# Changes to a nanobody at a helical site on a Paenibacillus epimerase

A glycine, the only residue of the site without a side chain, lay among the aliphatic and charged residues of the target's helices. The target was a nucleoside-diphosphate sugar epimerase from Paenibacillus, and the binder was a nanobody (VHH).

Target sequence: MNNLQSKYETLLEEERLLADKIESCEECVEAILDYIAKKADTIHVLTAEEIVSAVHAIGKDLQTELLHVKLERSIVSNKLSGVL

Starting nanobody: DVQLVESGGGLVQPGGSLRLSCAASGFTISRYVVGWFRQAPGKEREFIGAIIGREGNLYYADSEQGRFTISRDNSKNTLYLQMNSLRPEDTAVYYCAKKSLWLPFFDDANLIRYWGQGTLVTVSS

In silico complex, binder last:
């Protein structure tokens, strides 16, 4: 039971860390979009779109990882409730 | 510098109404999920509802009984909670929260980094 409770707390921390990473990706995309808006007349738009897409893809992978961690925590939580 | 400041809390009699405000700065509320939680004494923060992104779709907790209405004014960067038919069990500190659109779990307080300081609502005879 102590190992299962420790696993639960580790997963909760992993969720927080993944959320922070995802939020950093979002903030980076916003900063890049703001920069593109200021430089629209001088920047190569297709390249700028590729950069934004790359950061968005990183964020999508992190979102998938977050989903898996939350599902694992739900399984652990159910085992803790079933034992208690 | 992301900042959320709640106001409008106070003492109100059962059956009364109250409107809470949340002034946001450092971000544009129409680009994110913004919403309300509350925390009654001795309890964990409870999700009330949220307004989502540019389109402003509303999402309320399953436990919500239609007495509360969320709205926003994008020109003032301000979120509102209209509370009607108040009951003593609504007594709590009410919190405004900002969540990323990239995080899919609207009602999970564990994923929320940005909170206001809260405003106290007391419903008492």
């Amino acid at each position: 039971m102590n190992n299962l409770q420790s696993k639960y707390e580790t997963l909760l921390e992993e969720e927080r860390l993944l959320a922070d990473k995802i939020e950093s990706c979002e903030e980076c995309v916003e900063a890049i979009l703001d920069y593109i808006a200021k430089k629209a007349d001088t920047i190569h738009v297709l390249t700028a779109e590729e950069i934004v897409s790359a950061v968005h893809a990183i964020g999508k992978d992190l979102q998938t990882e977050l989903l898996h961690v939350k599902l694992e925590r739900s399984i652990v939580s159910n085992k803790l409730s079933g034992v208690l | 510098d992301v900042q959320l400041v709640e106001s409008g809390g106070g003492l109100v009699q059962p059956g009364g109404s109250l409107r809470l405000s949340c002034a946001a700065s450092g971000f544009t509320i129409s680009r994110y999920v913004v919403g309300w939680f509350r925390q009654a004494p001795g309890k964990e923060r409870e999700f009330i509802g949220a307004i989502i992104g540019r389109e402003g779709n509303l999402y309320y907790a399953d436990s919500e009984q239609g007495r509360f209405t969320i709205s926003r004014d994008n020109s003032k960067n301000t979120l509102y909670l209209q509370m009607n038919s108040l009951r003593p069990e609504d007594t709590a500190v009410y919190y405004c929260a900002k969540k990323s659109l990239w995080l899919p779990f609207f009602d999970d307080a564990n994923l929320i980094r940005y909170w206001g300081q809260g405003t106290l609502v007391t419903v008492s005879s």

All structures and effects on binding were predicted computationally rather than measured. Each round changed the template, the best nanobody up to that point. Numbering is sequential along each chain and follows no antibody scheme.

## Round 1: Trp102 to Tyr, Asn110 to Val

In the binder's CDR3 loop, Trp102 lay against target Ile22, Cys25, Glu26, Val29, His56 and Gly59, with a backbone hydrogen bond to Gln63. Asn110 touched target Leu12 and Arg16. Changing them to Tyr and Val was computed to be strongly unfavorable. No reliable complex was predicted, and the effects could not be separated.

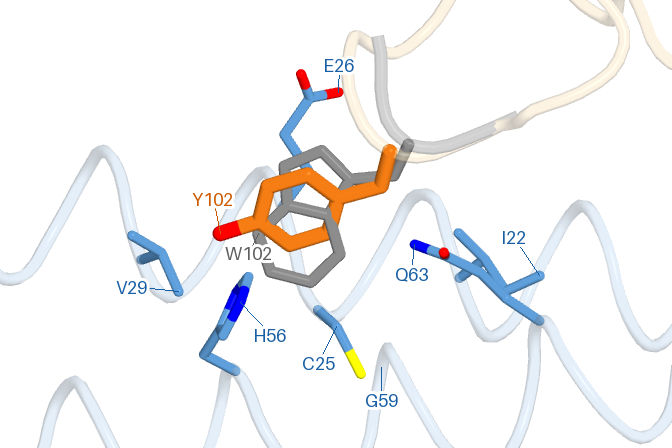
Trp102 to Tyr, with the old side chain gray, the new one orange, and target residues including Ile22 and Gly59 blue. Here and below, any dashes link polar atoms that lie close in one sampled model; some don't hold up in repeat predictions, and the text doesn't count them.

## Round 2: Trp102 to Tyr

Trp102, covering the patch around target Gly59, was changed to Tyr alone. This was computed to be unfavorable, though less so than the pair, and the binder's placement stayed uncertain. The smaller ring probably could not fill the space over the glycine.

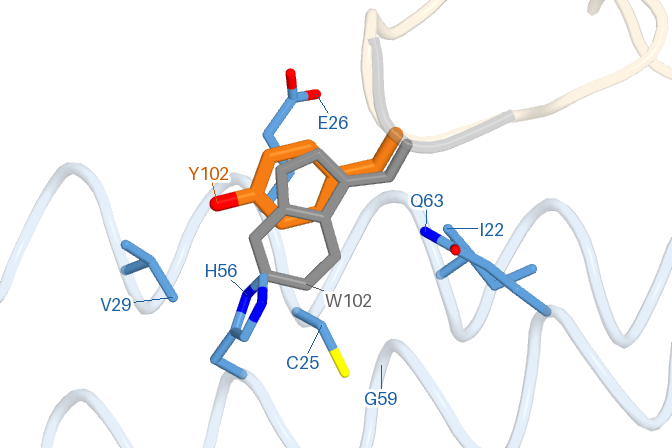
Trp102 to Tyr beside target Cys25, His56 and Gly59.

## Round 3: Leu101 to Val, Trp102 to Tyr, Asp108 to Thr

Trp102 to Tyr was combined with Leu101 to Val and Asp108 to Thr. The Leu101 backbone had hydrogen-bonded to target Glu26, and Asp108 had formed a salt bridge with target Lys70 near the like-charged Glu15. The set was computed to be strongly unfavorable. No dependable structure explained why it fared worse than Tyr102 alone.

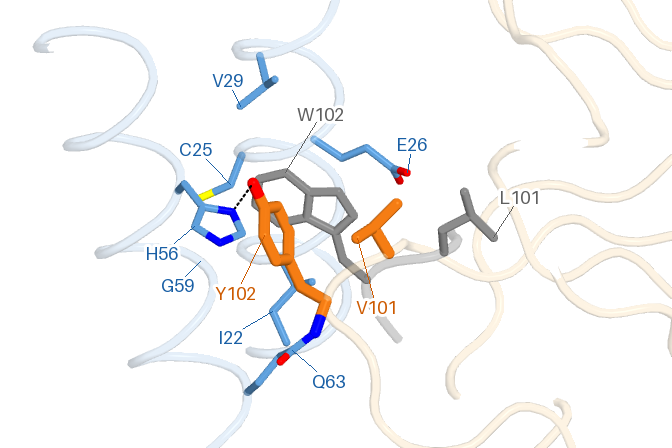
Trp102 to Tyr and Leu101 to Val near target Glu26 and Gly59.

## Round 4: Ser100 to Asn

Ser100 in CDR3 touched target Glu23 and hydrogen-bonded to Glu26. Asn was computed to be neutral and was not kept. It touched both glutamates without that bond. New contacts from binder Trp102 and Leu103 may have offset losses elsewhere, including salt bridges from binder Arg31 and Lys98.

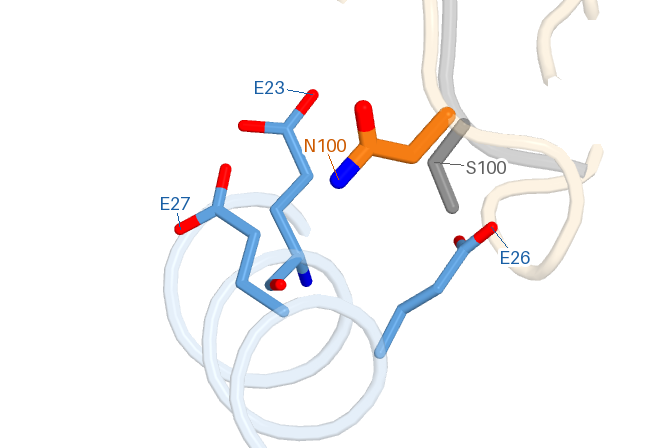
Ser100 to Asn beside target Glu23, Glu26 and Glu27.

## Round 5: Leu103 to Phe

Leu103 in CDR3 rested on target Ala19 and Ile22. The change to Phe was computed to make little difference, so Leu stayed. The ring also reached target Leu66, but either hydrophobic side chain seemed sufficient.

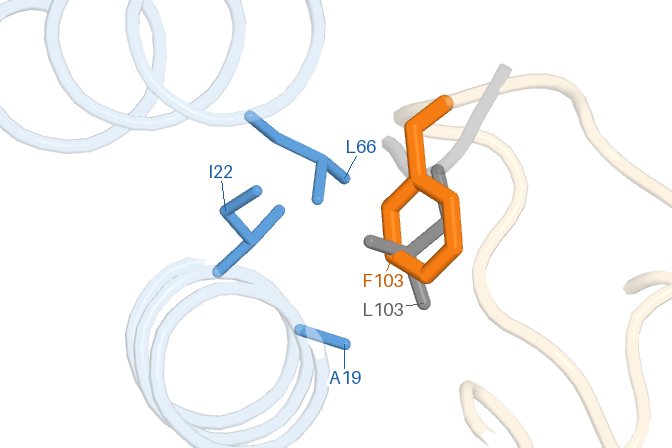
Leu103 to Phe with target Ala19, Ile22 and Leu66.

## Round 6: Tyr32 to Thr, Arg113 to Gln

Tyr32 in CDR1 touched target Glu26 and hydrogen-bonded to Glu30, while Arg113 in CDR3 paired with target Glu23. Substituting Thr and Gln was computed to be highly unfavorable. The complex could not be modelled reliably; losing the ring, the positive charge or both may have been responsible.

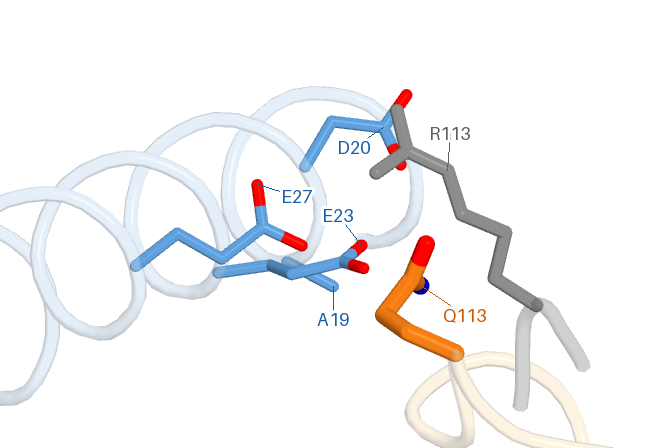
Arg113 to Gln near target Asp20, Glu23 and Glu27.

## Round 7: Phe105 to Trp

Phe105 in CDR3 lay against target Leu66, Leu67 and Lys70. Trp was computed to be favorable and entered the template. It met the same residues, and its larger ring probably covered the leucines and the lysine's aliphatic stem more fully.

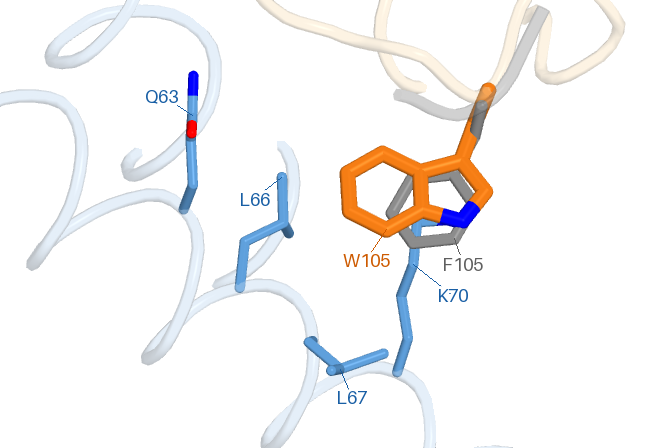
Phe105 to Trp with target Leu66, Leu67 and Lys70.

## Round 8: Arg31 to His, Trp105 to Gln, Asn110 to Asp

Arg31 in CDR1 formed salt bridges with target Glu30 and Asp34, Trp105 covered the leucine patch, and Asn110 hydrogen-bonded to target Arg16 and the Leu12 backbone. Their joint replacement was computed to be strongly unfavorable. His31 had only a hydrogen bond to target Glu30, Gln105 grazed target Lys70, and Asp110 rested on target Leu12. Lost charge pairing and hydrophobic cover may both have contributed.

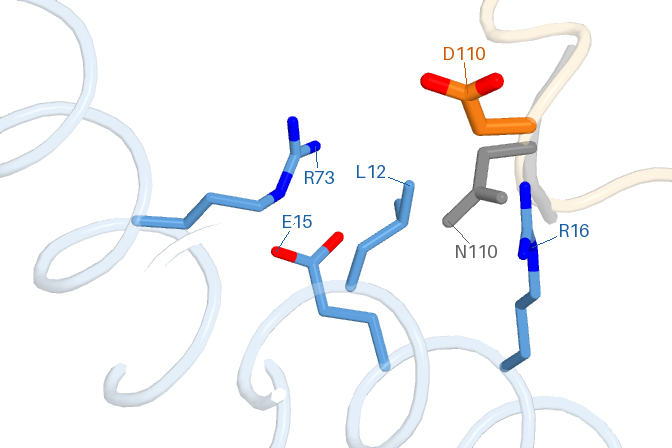
Asn110 to Asp near target Leu12, Glu15 and Arg16.

## Round 9: Leu58 to Ile

Leu58 in CDR2 had no lasting contact with the target. Changing it to Ile was computed to be neutral, and the template stood. Ile made none either, consistent with a conservative change outside the interface.

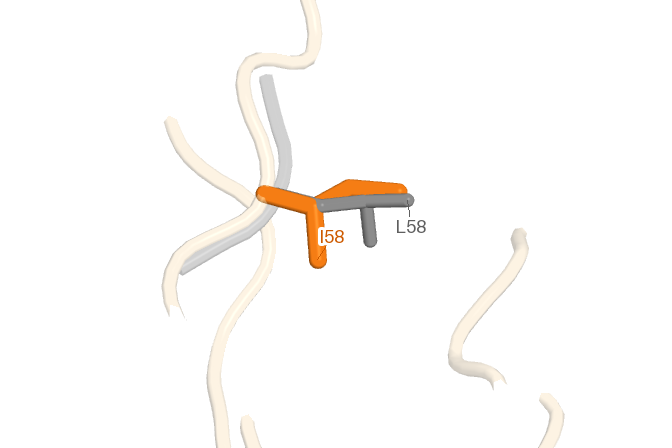
Leu58 to Ile, with no target residue near enough to draw.

## Round 10: Trp102 to Met, Trp105 to Phe

The tryptophans over target Gly59 and the leucine patch became Met and Phe, respectively. The result was computed to be strongly unfavorable. Phe105 kept the same partners, whereas Met102 lost target Ile22, Val29 and His56. Poorer filling by the slender Met probably added to the cost of reversing round 7.

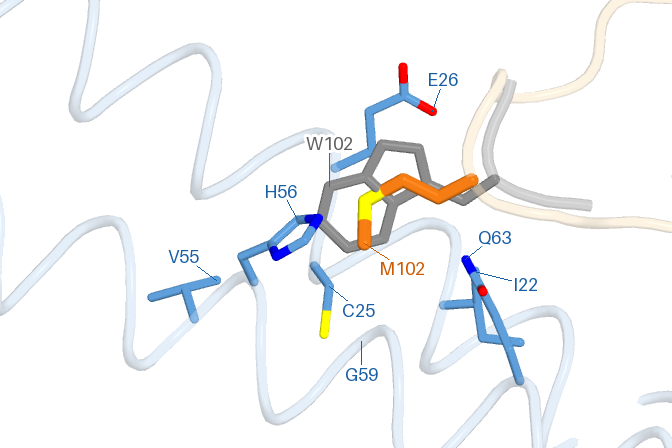
Trp102 to Met among target Ile22, Cys25, His56 and Gly59.

## Round 11: Lys98 to Arg, Lys99 to Gln

In CDR3, Lys98 formed a salt bridge with target Glu23, while Lys99 had no steady target partner. Arg and Gln together were computed to be favorable, and both were carried forward. Arg98 paired with target Glu27 as well as Glu23, and Gln99 remained uninvolved. The broad guanidinium group plausibly suited this acidic stretch, though neither change was tested alone.

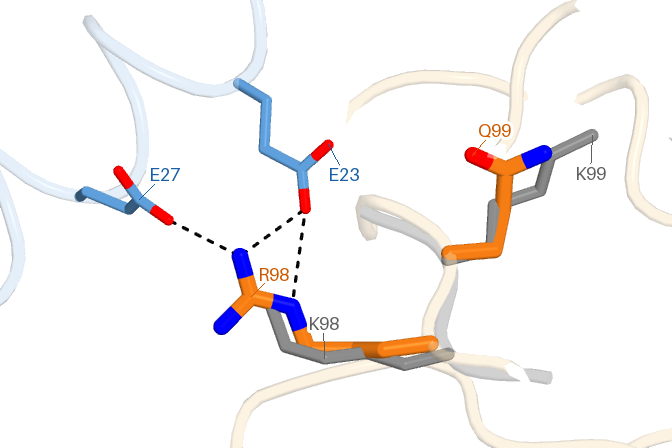
Lys98 to Arg and Lys99 to Gln with target Glu23 and Glu27.

## Round 12: Arg31 to Thr, Leu101 to Ile, Trp105 to Glu

Arg31 paired with target Glu30 and Asp34, the Leu101 backbone bonded to target Glu26, and Trp105 covered the leucine patch. Changing all three was computed to be highly unfavorable. Thr31 and Ile101 scarcely reached the target. Glu105 gained a salt bridge with target Lys70 but left the leucines, and that bridge apparently could not offset the combined losses.

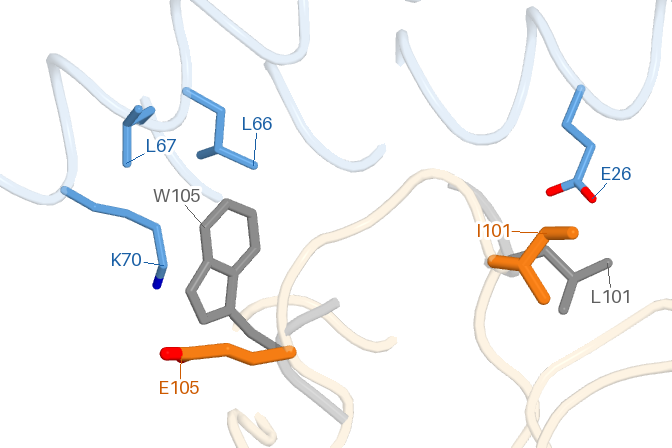
Trp105 to Glu and Leu101 to Ile with target Glu26, Leu66, Leu67 and Lys70.

## Round 13: Ile29 to Phe, Val33 to Ala, Leu58 to Ile

Binder Ile29 and Val33 in CDR1 and Leu58 in CDR2 all lacked steady target contacts. Their change to Phe, Ala and Ile was computed to be favorable and gave the new template. The new residues also stayed out of contact, but binder Thr28 and Arg31 gained hydrogen bonds to target Glu30. CDR1 may have settled differently, although no single change could be credited.

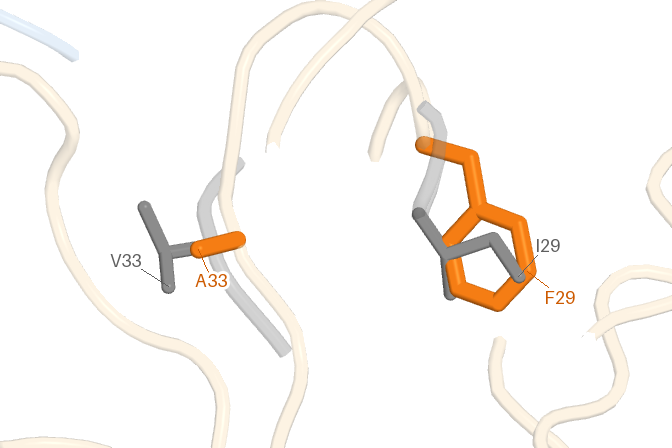
Ile29 to Phe and Val33 to Ala, with no target residue close enough to show.

## Round 14: Arg31 to Ser, Arg98 to Lys, Trp105 to Phe

Arg31 engaged target Glu30 and Asp34, Arg98 paired with target Glu23 and Glu27, and Trp105 lay on the leucine patch. Ser, Lys and Phe in their places were computed to be unfavorable. Lys98 and Phe105 retained those partners, but Ser31 lost contact. The missing Arg31 salt bridges and the smaller ring were both plausible causes.

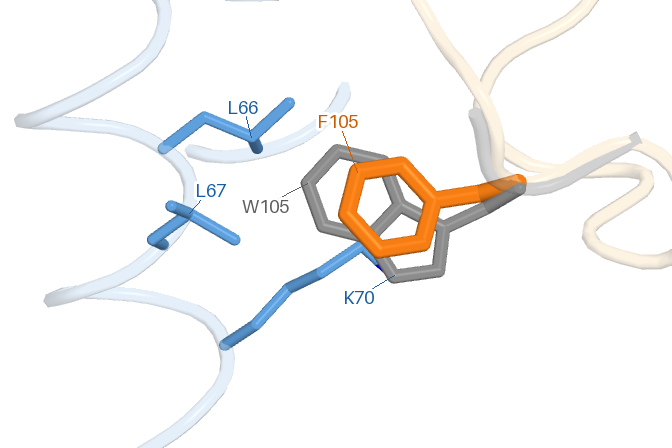
Trp105 to Phe beside target Leu66, Leu67 and Lys70.

## Round 15: Trp102 to Met, Trp105 to Phe

This pair of changes was repeated on the current template, whose tryptophans still covered the glycine and leucine patches. It was again computed to be strongly unfavorable. Met102 missed target Ile22, Val29 and His56, and binder Arg31 lost its bridge to target Asp34. The intervening gains apparently had not relieved the need for large rings.

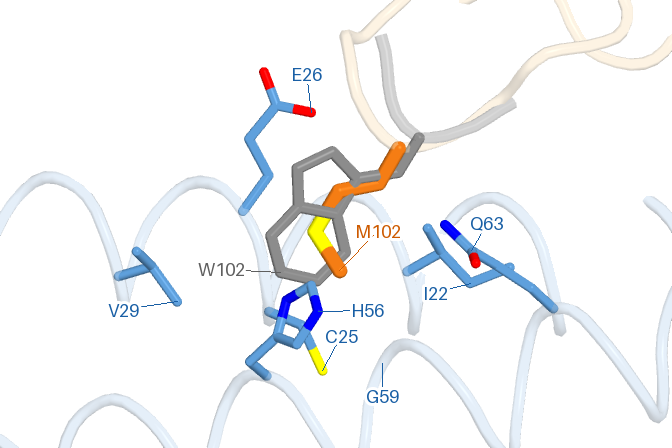
Trp102 to Met with target Ile22, Val29, His56 and Gly59.

## Round 16: Thr28 to His, Asn110 to Glu, Arg113 to Thr

Thr28 in CDR1 hydrogen-bonded to target Glu30, and Asn110 to the backbone of target Leu12. Arg113 formed salt bridges with target Asp20 and Glu27 and contacted Glu23 and Ser24. The combined change was computed to be highly unfavorable. His28 bonded to target Glu30 and Asp34, and Glu110 paired with target Arg16, but Thr113 made only a hydrogen bond to target Glu23. Loss of the arginine's network was a likely cause, though it was not isolated.

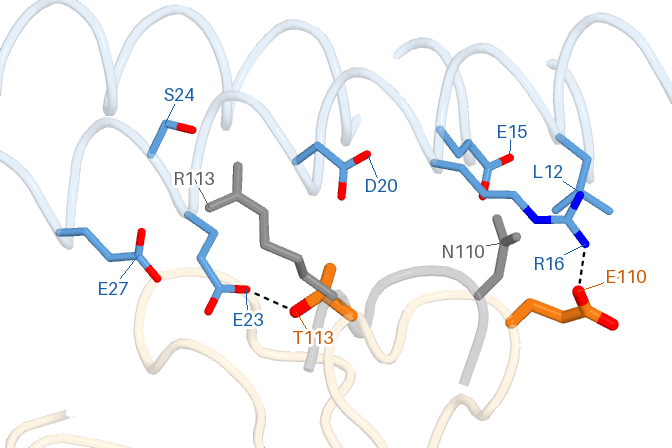
Arg113 to Thr and Asn110 to Glu near target Arg16, Asp20, Glu23 and Glu27.

## Round 17: Trp105 to Arg

Trp105, resting on target Leu66, Leu67 and Lys70, was changed to Arg alone. This was computed to be strongly unfavorable. Arg105 held no steady contact, and binder Thr28 and Arg31 lost some of their bonds. A positive charge probably suited neither the leucines nor the neighboring lysine.

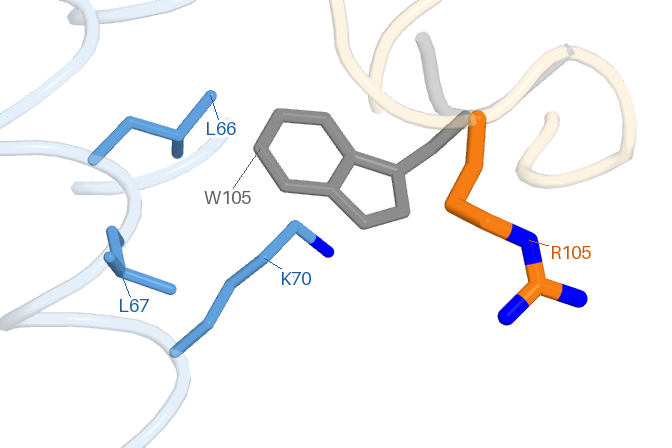
Trp105 to Arg beside target Leu66, Leu67 and Lys70.

## The final design and the target's preferences

The best design was the template from round 13, computed to be far more favorable than the start. It carried Ile29 to Phe, Val33 to Ala, Leu58 to Ile, Lys98 to Arg, Lys99 to Gln and Phe105 to Trp.

Final nanobody: DVQLVESGGGLVQPGGSLRLSCAASGFTFSRYAVGWFRQAPGKEREFIGAIIGREGNIYYADSEQGRFTISRDNSKNTLYLQMNSLRPEDTAVYYCARQSLWLPWFDDANLIRYWGQGTLVTVSS

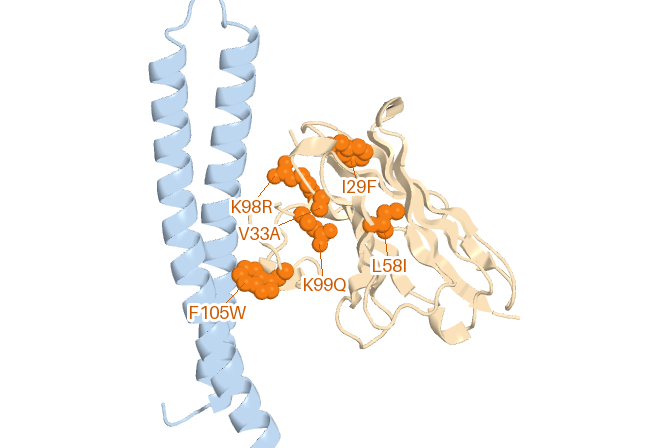
The final complex, with the target pale blue, the binder pale orange and side chains that differ from the start as orange spheres.

The predictions favored large aromatic side chains in CDR3: Trp102 over target Gly59, and Trp105 on target Leu66, Leu67 and Lys70. Leu or Phe served about equally at binder position 103. Along the target's acidic stretch from Asp20 to Asp34, the favored design placed Arg at positions 31, 98 and 113, supported by hydrogen bonds from Thr28 and Tyr32. Evidence for these positions, and for the changes outside the interface, came from combined changes.

The predictions disfavored smaller side chains at 102 and polar or charged ones at 105. They also disfavored every combination that removed Arg31 or Arg113, even when a new salt bridge formed elsewhere.